Fitting a nanobody to the helical face of a DUF4180 protein

The surface this nanobody covered was a mostly helical patch on a DUF4180 domain-containing protein from Labedella, with small alanines and larger hydrophobic side chains lying among polar and charged ones. All structures and binding effects here were computed, not measured.

Target sequence: MESITYGENTVLLVDELGGALSTPDDATTLLEAAFSEHATVVAVPVGRFDPLFFDLSTGFAGEFLQKFVTYRIAIAIVGDISETIAGSAALSAFVVESNRGAHVWFVPDVSAIESLVGRLDPR

Starting nanobody: QVQLVESGGGSVQAGGSLRLSCAASGQTLSTFTVGWFRQAPGKEREGVAALLSSDGETYYADSVKGRFTVSLDNAKNTVYLQMNSLKPEDTALYYCAAFRFDFGPDSDNLITFYWGQGTQVTVSA

The two are predicted to dock like this:
Amino acid sequence: MESITYGENTVLLVDELGGALSTPDDATTLLEAAFSEHATVVAVPVGRFDPLFFDLSTGFAGEFLQKFVTYRIAIAIVGDISETIAGSAALSAFVVESNRGAHVWFVPDVSAIESLVGRLDPR
Amino acid sequence: QVQLVESGGGSVQAGGSLRLSCAASGQTLSTFTVGWFRQAPGKEREGVAALLSSDGETYYADSVKGRFTVSLDNAKNTVYLQMNSLKPEDTALYYCAAFRFDFGPDSDNLITFYWGQGTQVTVSA
Repeated sequence: MESITYGENTVLLVDELGGALSTPDDATTLLEAAFSEHATVVAVPVGRFDPLFFDLSTGFAGEFLQKFVTYRIAIAIVGDISETIAGSAALSAFVVESNRGAHVWFVPDVSAIESLVGRLDPR
Repeated sequence: QVQLVESGGGSVQAGGSLRLSCAASGQTLSTFTVGWFRQAPGKEREGVAALLSSDGETYYADSVKGRFTVSLDNAKNTVYLQMNSLKPEDTALYYCAAFRFDFGPDSDNLITFYWGQGTQVTVSA
């Protein structure tokens, strides 16, 4: 895994290739890597998630993402989700609410994270 | 602690209209994002309409945009789905849902859902 630094914020970049992220233990593994790298943000390519992640009613997204909120590490979900949003009003509402905050971001590419790290609390 | 009861389902010919209602008890819906999901036989459940509590904005699946309208009557603690220009593809069991997003550091649940039992909508050609 590689990282990018924006001022005092390090973004851990999760590889596009790898096993599907499908359990809360997968979130813990990413958080352990983030702590090892002193990252404040973990950027996860959208294709790394099990598709059930985007059906909010399964509980997967809530449980997975809660780990990041609990440990105060932001997560950016990177890629084009326009087709997935088009099929889900609940996901559309969640994306809008998430993107207004400082915990979970849905962004088209990694470069969009630079403008968002200013929302994070100083360390 | 929120109970949701849907009504207004039924059978209608293609091109027709129906209005679904979802009455809530236990808590007021004004603090929830409220919405409608549907599930056709053999299909996954999909969220067709939502009204976000933080700003009152509405969101729709592309398959229903321009035809369906979600609204909330706070005084009656009731969410509605107005369905116009119905198609056979809209045939499904329709569920009301109330859900909340909580990003607080002390939150136990980032996403919480409460569900109704569903009301059947059947659209014939």

Numbering runs sequentially along each chain, without an antibody scheme. The nanobody's framework and CDR2 loop lay along the target from Ala86 to Arg100. Its CDR3 loop gathered Phe101, Phe103, Leu110 and Ile111 around target Phe94 and reached the helix bearing Gln66. Each variant was built on and compared with the baseline, the best design so far.

Thr28Pro + Gly104Ser was a better predicted binder and became the baseline. Binder position 28, in CDR1, had no lasting contact before or after. In CDR3, Gly104 had grazed target Val69, and serine grazed Gln66 too, while framework Arg45 lost its hydrogen bond to target Ser57. These contacts did not explain the gain.

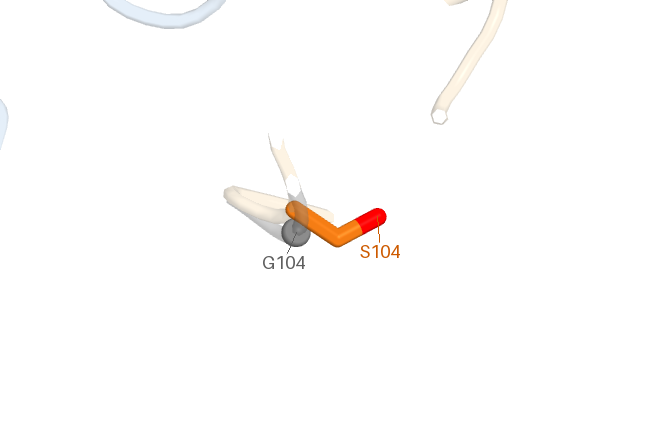
Gly104Ser is shown with the old residue gray and the new one orange, with no target residue (blue in other close-ups) near enough to draw. Only one of the repeated predictions is pictured each time, with dashes for its possible hydrogen bonds; a bond that most other predictions lack is treated as absent in the text.

Pro105Trp left computed binding about level and was set aside. This CDR3 proline had rested on target Arg72. Tryptophan also reached target Val69, Ile73 and His103, hydrogen-bonding to the histidine. However, binder Phe101, Leu110 and Ile111 each lost some packing, which may have cancelled the benefit.

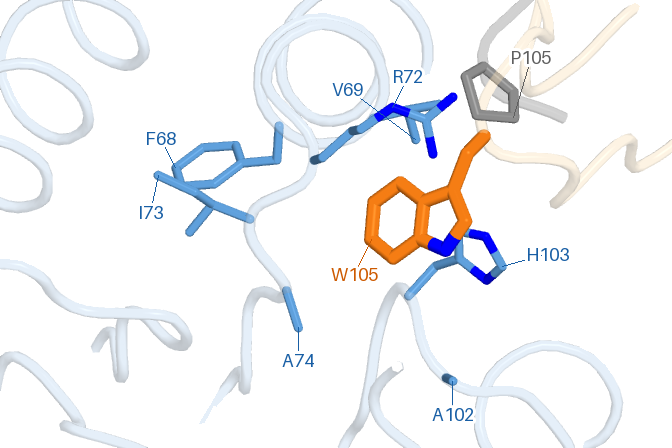
Pro105Trp is shown among target residues including Val69, Arg72, Ile73 and His103.

With Ala50Lys + Pro105Met, computed binding went down sharply. CDR2's Ala50 had sat against target Ala89. Lysine added hydrogen bonds to that residue's backbone and target Ser92, and methionine added contact with target Thr70. But framework Phe37 and Gly47 lost their hold on target Ala90 and Ala89, suggesting that lysine crowded a close fit, though neither swap was tested alone.

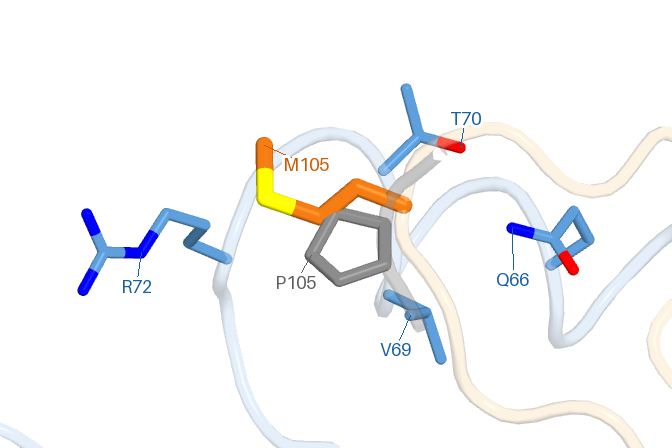
Pro105Met is shown with target Gln66, Val69, Thr70 and Arg72.

Tyr59Arg was a comparable predicted binder, so the baseline stayed. The CDR2 tyrosine had lain across target Ala89, Ser92, Ala93 and Val96. Arginine kept the first two and hydrogen-bonded to the serine, its polar tip perhaps making up for the reduced packing.

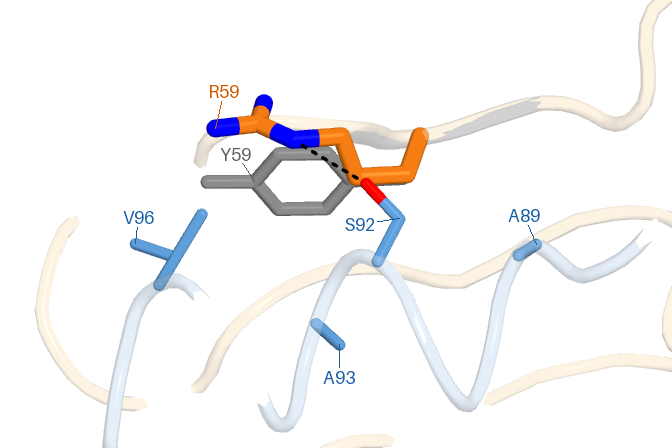
Tyr59Arg is shown with target Ala89, Ser92, Ala93 and Val96.

Tyr59Trp + Phe103Tyr made a poorer predicted binder. Tryptophan moved toward target Gly87 and Ser88, and the framework contacts with target Ala89 and Ala90 disappeared. In CDR3, tyrosine gained hydrogen bonds to target Ser98 but lost phenylalanine's contact with target Val104. Either larger ring could have disturbed the fit.

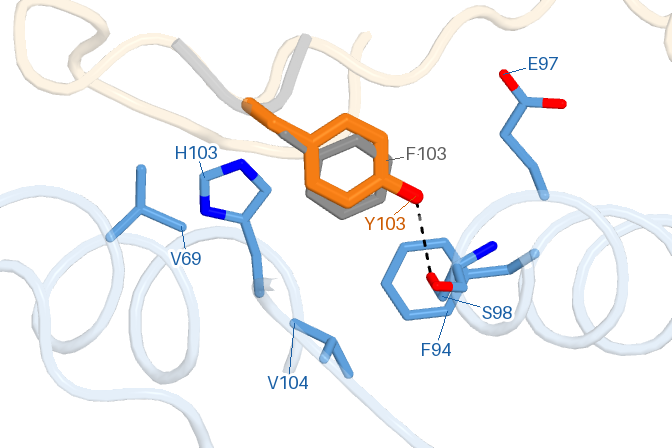
Phe103Tyr is shown among target residues including Phe94, Ser98, His103 and Val104.

Computed binding went down with Tyr59Leu. Leucine touched target Ser92 and Ala93 but no longer reached Ala89 or Val96. Tyrosine and arginine had both spanned target Ala89 and Ser92, whereas leucine and tryptophan each missed one, so that span may have mattered.

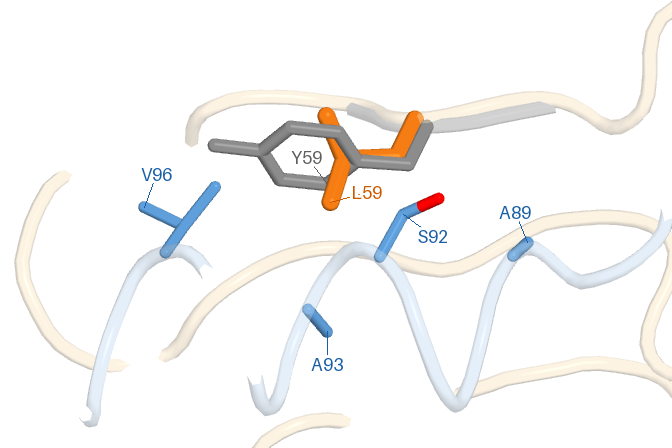
Tyr59Leu is shown with target Ala89, Ser92, Ala93 and Val96.

The CDR3 variant Ser107Asp + Leu110Glu was a poorer predicted binder. Both original residues had made backbone hydrogen bonds to target Gln66, and the leucine had nestled against target Leu65 and Phe94. Those contacts vanished, and the glutamate ended up near target Glu63. Lost packing and repulsion between like charges plausibly both contributed.

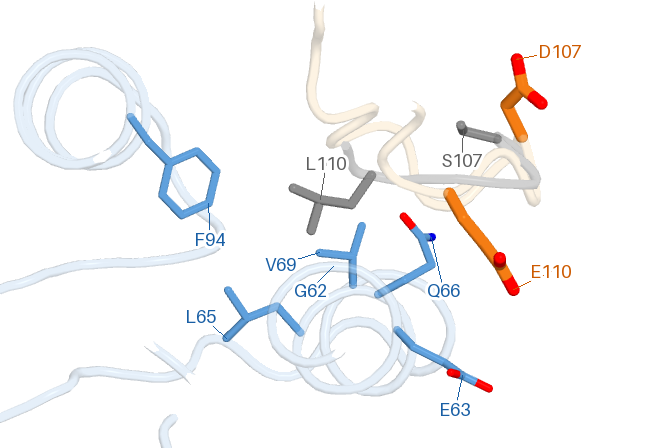
Ser107Asp + Leu110Glu is shown among target residues including Glu63, Leu65, Gln66 and Phe94.

Phe103Ser + Leu110Ala sent computed binding far down. Both shortened side chains let go of target Phe94, and serine only brushed target Val69 and His103. The nanobody shifted on the surface, and its Ala50 and Tyr59 lost packing too. Removing so much hydrophobic bulk probably left CDR3 without its anchor.

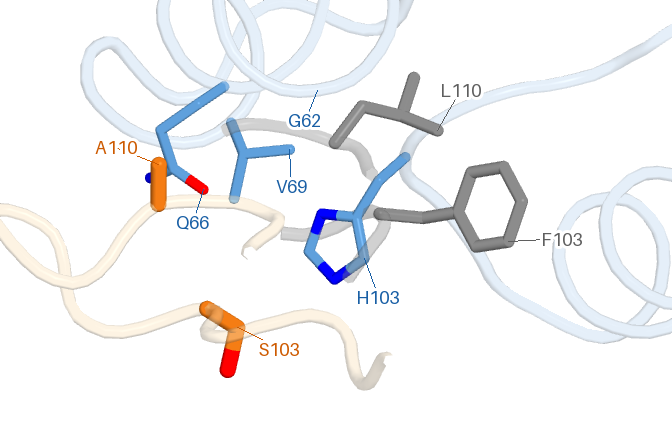
Phe103Ser + Leu110Ala is shown with target Gly62, Gln66, Val69 and His103, with the old binder overlaid on the new pose.

Asp55Tyr, in CDR2, gave a poorer predicted binder. Aspartate had formed a salt bridge with target Arg100, whereas neutral tyrosine could only lean on it. Binder Phe37, Gly47 and Ala50 also lost their contacts with target Ala89 and Ala90. The unreplaced charge pair, the loosened fit or both could have been responsible.

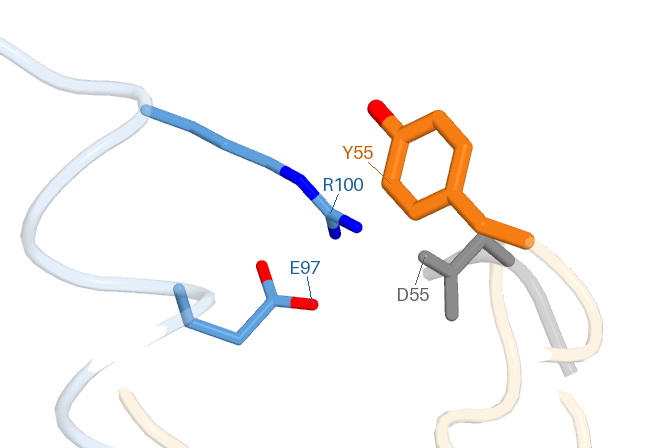
Asp55Tyr is shown with target Glu97 and Arg100.

With Leu110Thr, computed binding went up, and the swap joined the baseline. Threonine kept leucine's contact with target Phe94 and its backbone hydrogen bond to target Gln66, then added bonds to that glutamine's side chain and backbone. Binder Ser104 also bonded to the same glutamine. Carrying both a methyl and a hydroxyl, threonine seemed suited to this boundary between oily and polar surface.

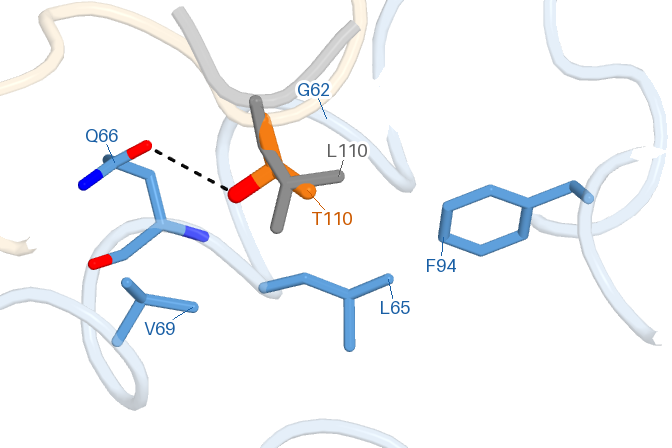
Leu110Thr is shown with target Gly62, Leu65, Gln66, Val69 and Phe94.

Phe103Ile + Ser107Asn was a much poorer predicted binder. Of the phenylalanine's target partners, Phe94, Ser98, His103 and Val104, isoleucine retained only the histidine. Asparagine made no stable contact, and binder positions 104, 107 and 110 each lost a hydrogen bond to target Gln66. CDR3 appeared to loosen at both sites.

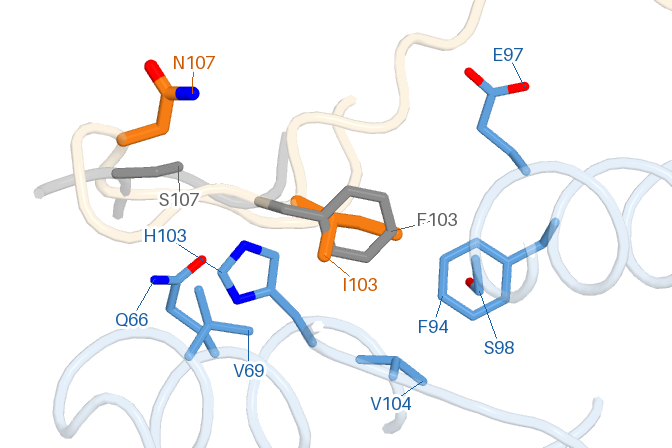
Phe103Ile + Ser107Asn is shown among target residues including Gln66, Phe94, Ser98 and His103.

Computed binding hardly moved with Leu52Asn + Asp55Ser, and the pair was not kept. These CDR2 swaps gave up packing on target Val96 and Glu97, along with the salt bridge to target Arg100. Binder Glu57 paired with that arginine instead, which may explain why losing the aspartate was tolerated here.

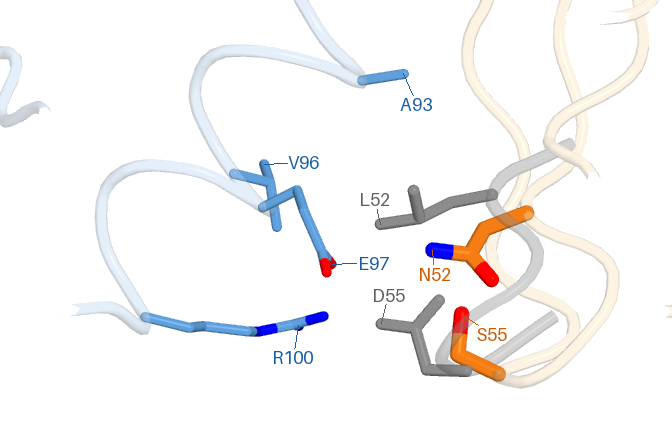
Leu52Asn + Asp55Ser is shown with target Ala93, Val96, Glu97 and Arg100.

Thr33Asn + Ser53Lys produced a better predicted binder, and both swaps were carried forward. CDR1's Thr33 had only skimmed target Ala93, CDR2's Ser53 had no persistent contact, and neither replacement engaged the target. Binder Leu52 and Asp55 gained packing on target Ala93 and Arg100, respectively, so the benefit may have come indirectly, through loop shape.

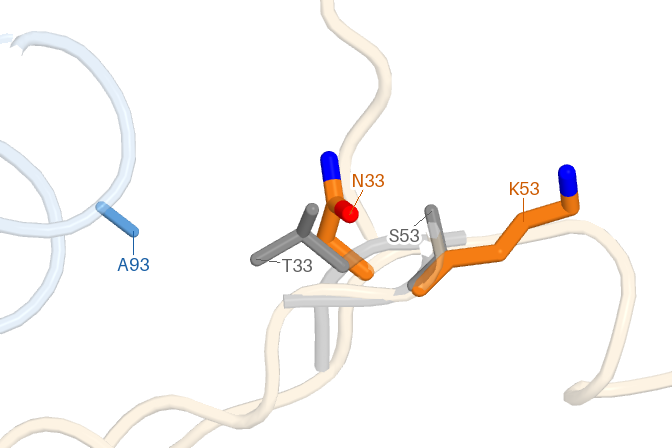
Thr33Asn + Ser53Lys is shown with target Ala93.

For Phe101Tyr + Asp108Asn, both in CDR3, computed binding went down steeply. Tyrosine stayed against target Phe94 and Glu97 and hydrogen-bonded to the backbones of Ala90 and Phe94, but lost Ala93. Binder position 108 merely grazed target Gln66 either way. A hydroxyl forced into a snug hydrophobic site was a plausible cause, although the swaps were never separated.

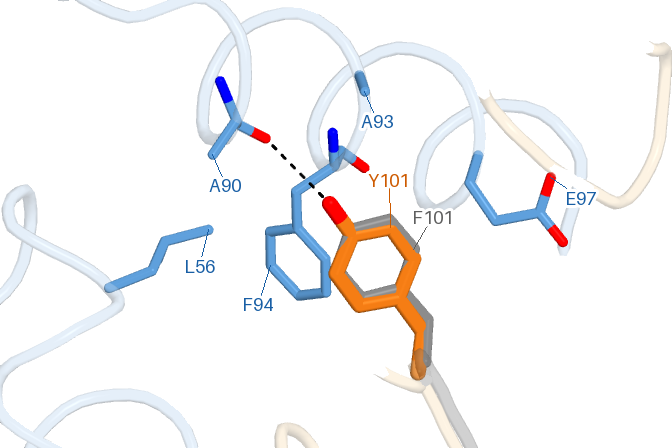
Phe101Tyr is shown with target Leu56, Ala90, Ala93, Phe94 and Glu97.

Phe103Ile + Ser104Ala yielded a far poorer predicted binder. This time isoleucine kept most of the ring's partners, but it again missed target Val104. Alanine lost serine's backbone hydrogen bond to target Gln66, and the framework came away from target Ala89 and Ala90. The cost could not be assigned to either swap.

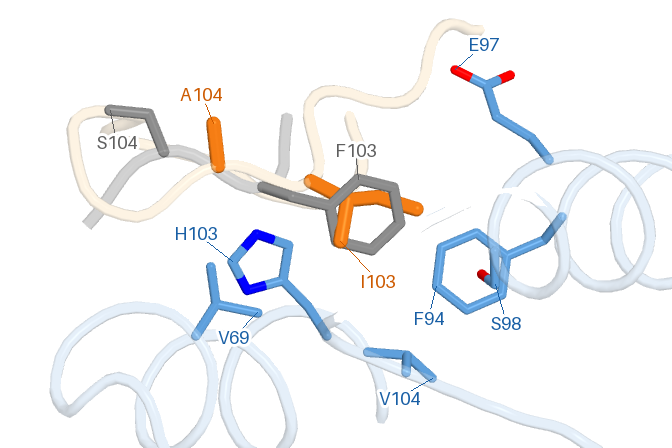
Phe103Ile + Ser104Ala is shown among target residues including Val69, Phe94, His103 and Val104.

Pro105Phe + Ser107Leu brought computed binding down a long way. Phenylalanine kept target Arg72 and added Val69, Thr70 and His103, while leucine preserved the backbone bond to target Gln66. Farther off, binder Gly47 and Ser54 lost hydrogen bonds to target Ala89 and Glu97. Extra bulk in CDR3 may have won local contact at the expense of the overall fit.

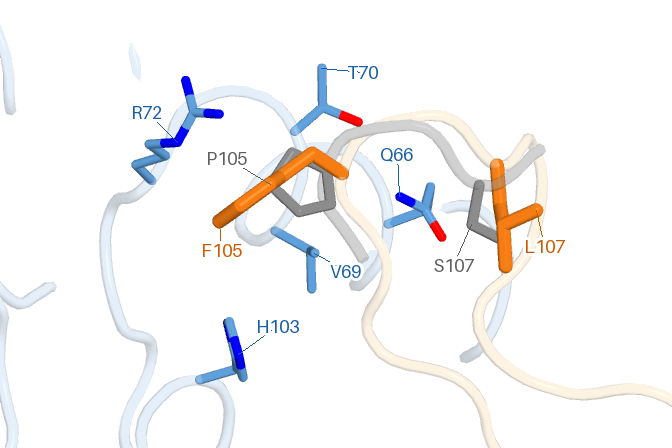
Pro105Phe + Ser107Leu is shown with target Gln66, Val69, Thr70, Arg72 and His103.

The best design overall carried Thr28Pro + Thr33Asn + Ser53Lys + Gly104Ser + Leu110Thr. It was a far better predicted binder than the starting nanobody, and its interface was modelled with confidence.

Final nanobody: QVQLVESGGGSVQAGGSLRLSCAASGQPLSTFNVGWFRQAPGKEREGVAALLKSDGETYYADSVKGRFTVSLDNAKNTVYLQMNSLKPEDTALYYCAAFRFDFSPDSDNTITFYWGQGTQVTVSA

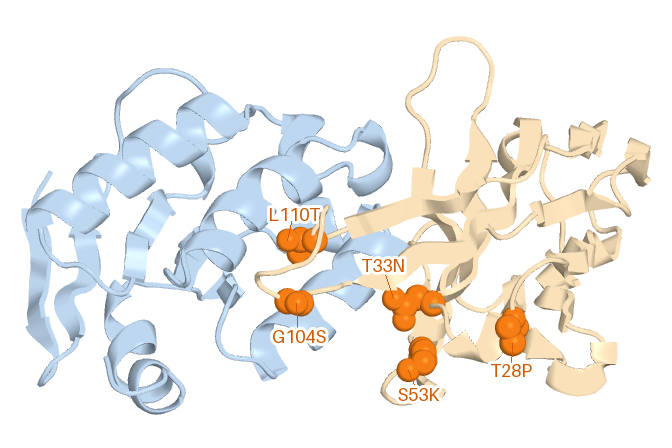
The whole final complex is shown with the target pale blue, the binder pale orange and the side chains changed from the start as orange spheres.

For this target, the predictions favored a hydrophobic CDR3 core, with binder Phe101, Phe103 and Ile111 around target Phe94. Every variant that altered either phenylalanine fared worse, though each carried a second swap. Beside that core, they favored hydrogen bonds to target Gln66, from a small polar Thr110 and the backbones of binder Ser104 and Ser107. In CDR2, they favored an acidic partner for target Arg100, tyrosine or arginine at binder position 59, and probably a small residue at 50.

The changes to avoid, by the same predictions, were those that stripped the hydrophobic core, put negative charge near target Glu63, or pulled framework Phe37 and Gly47 off target Ala90 and Ala89. Every variant that broke the Gly47 backbone bond was a poorer predicted binder, whatever contacts it gained elsewhere.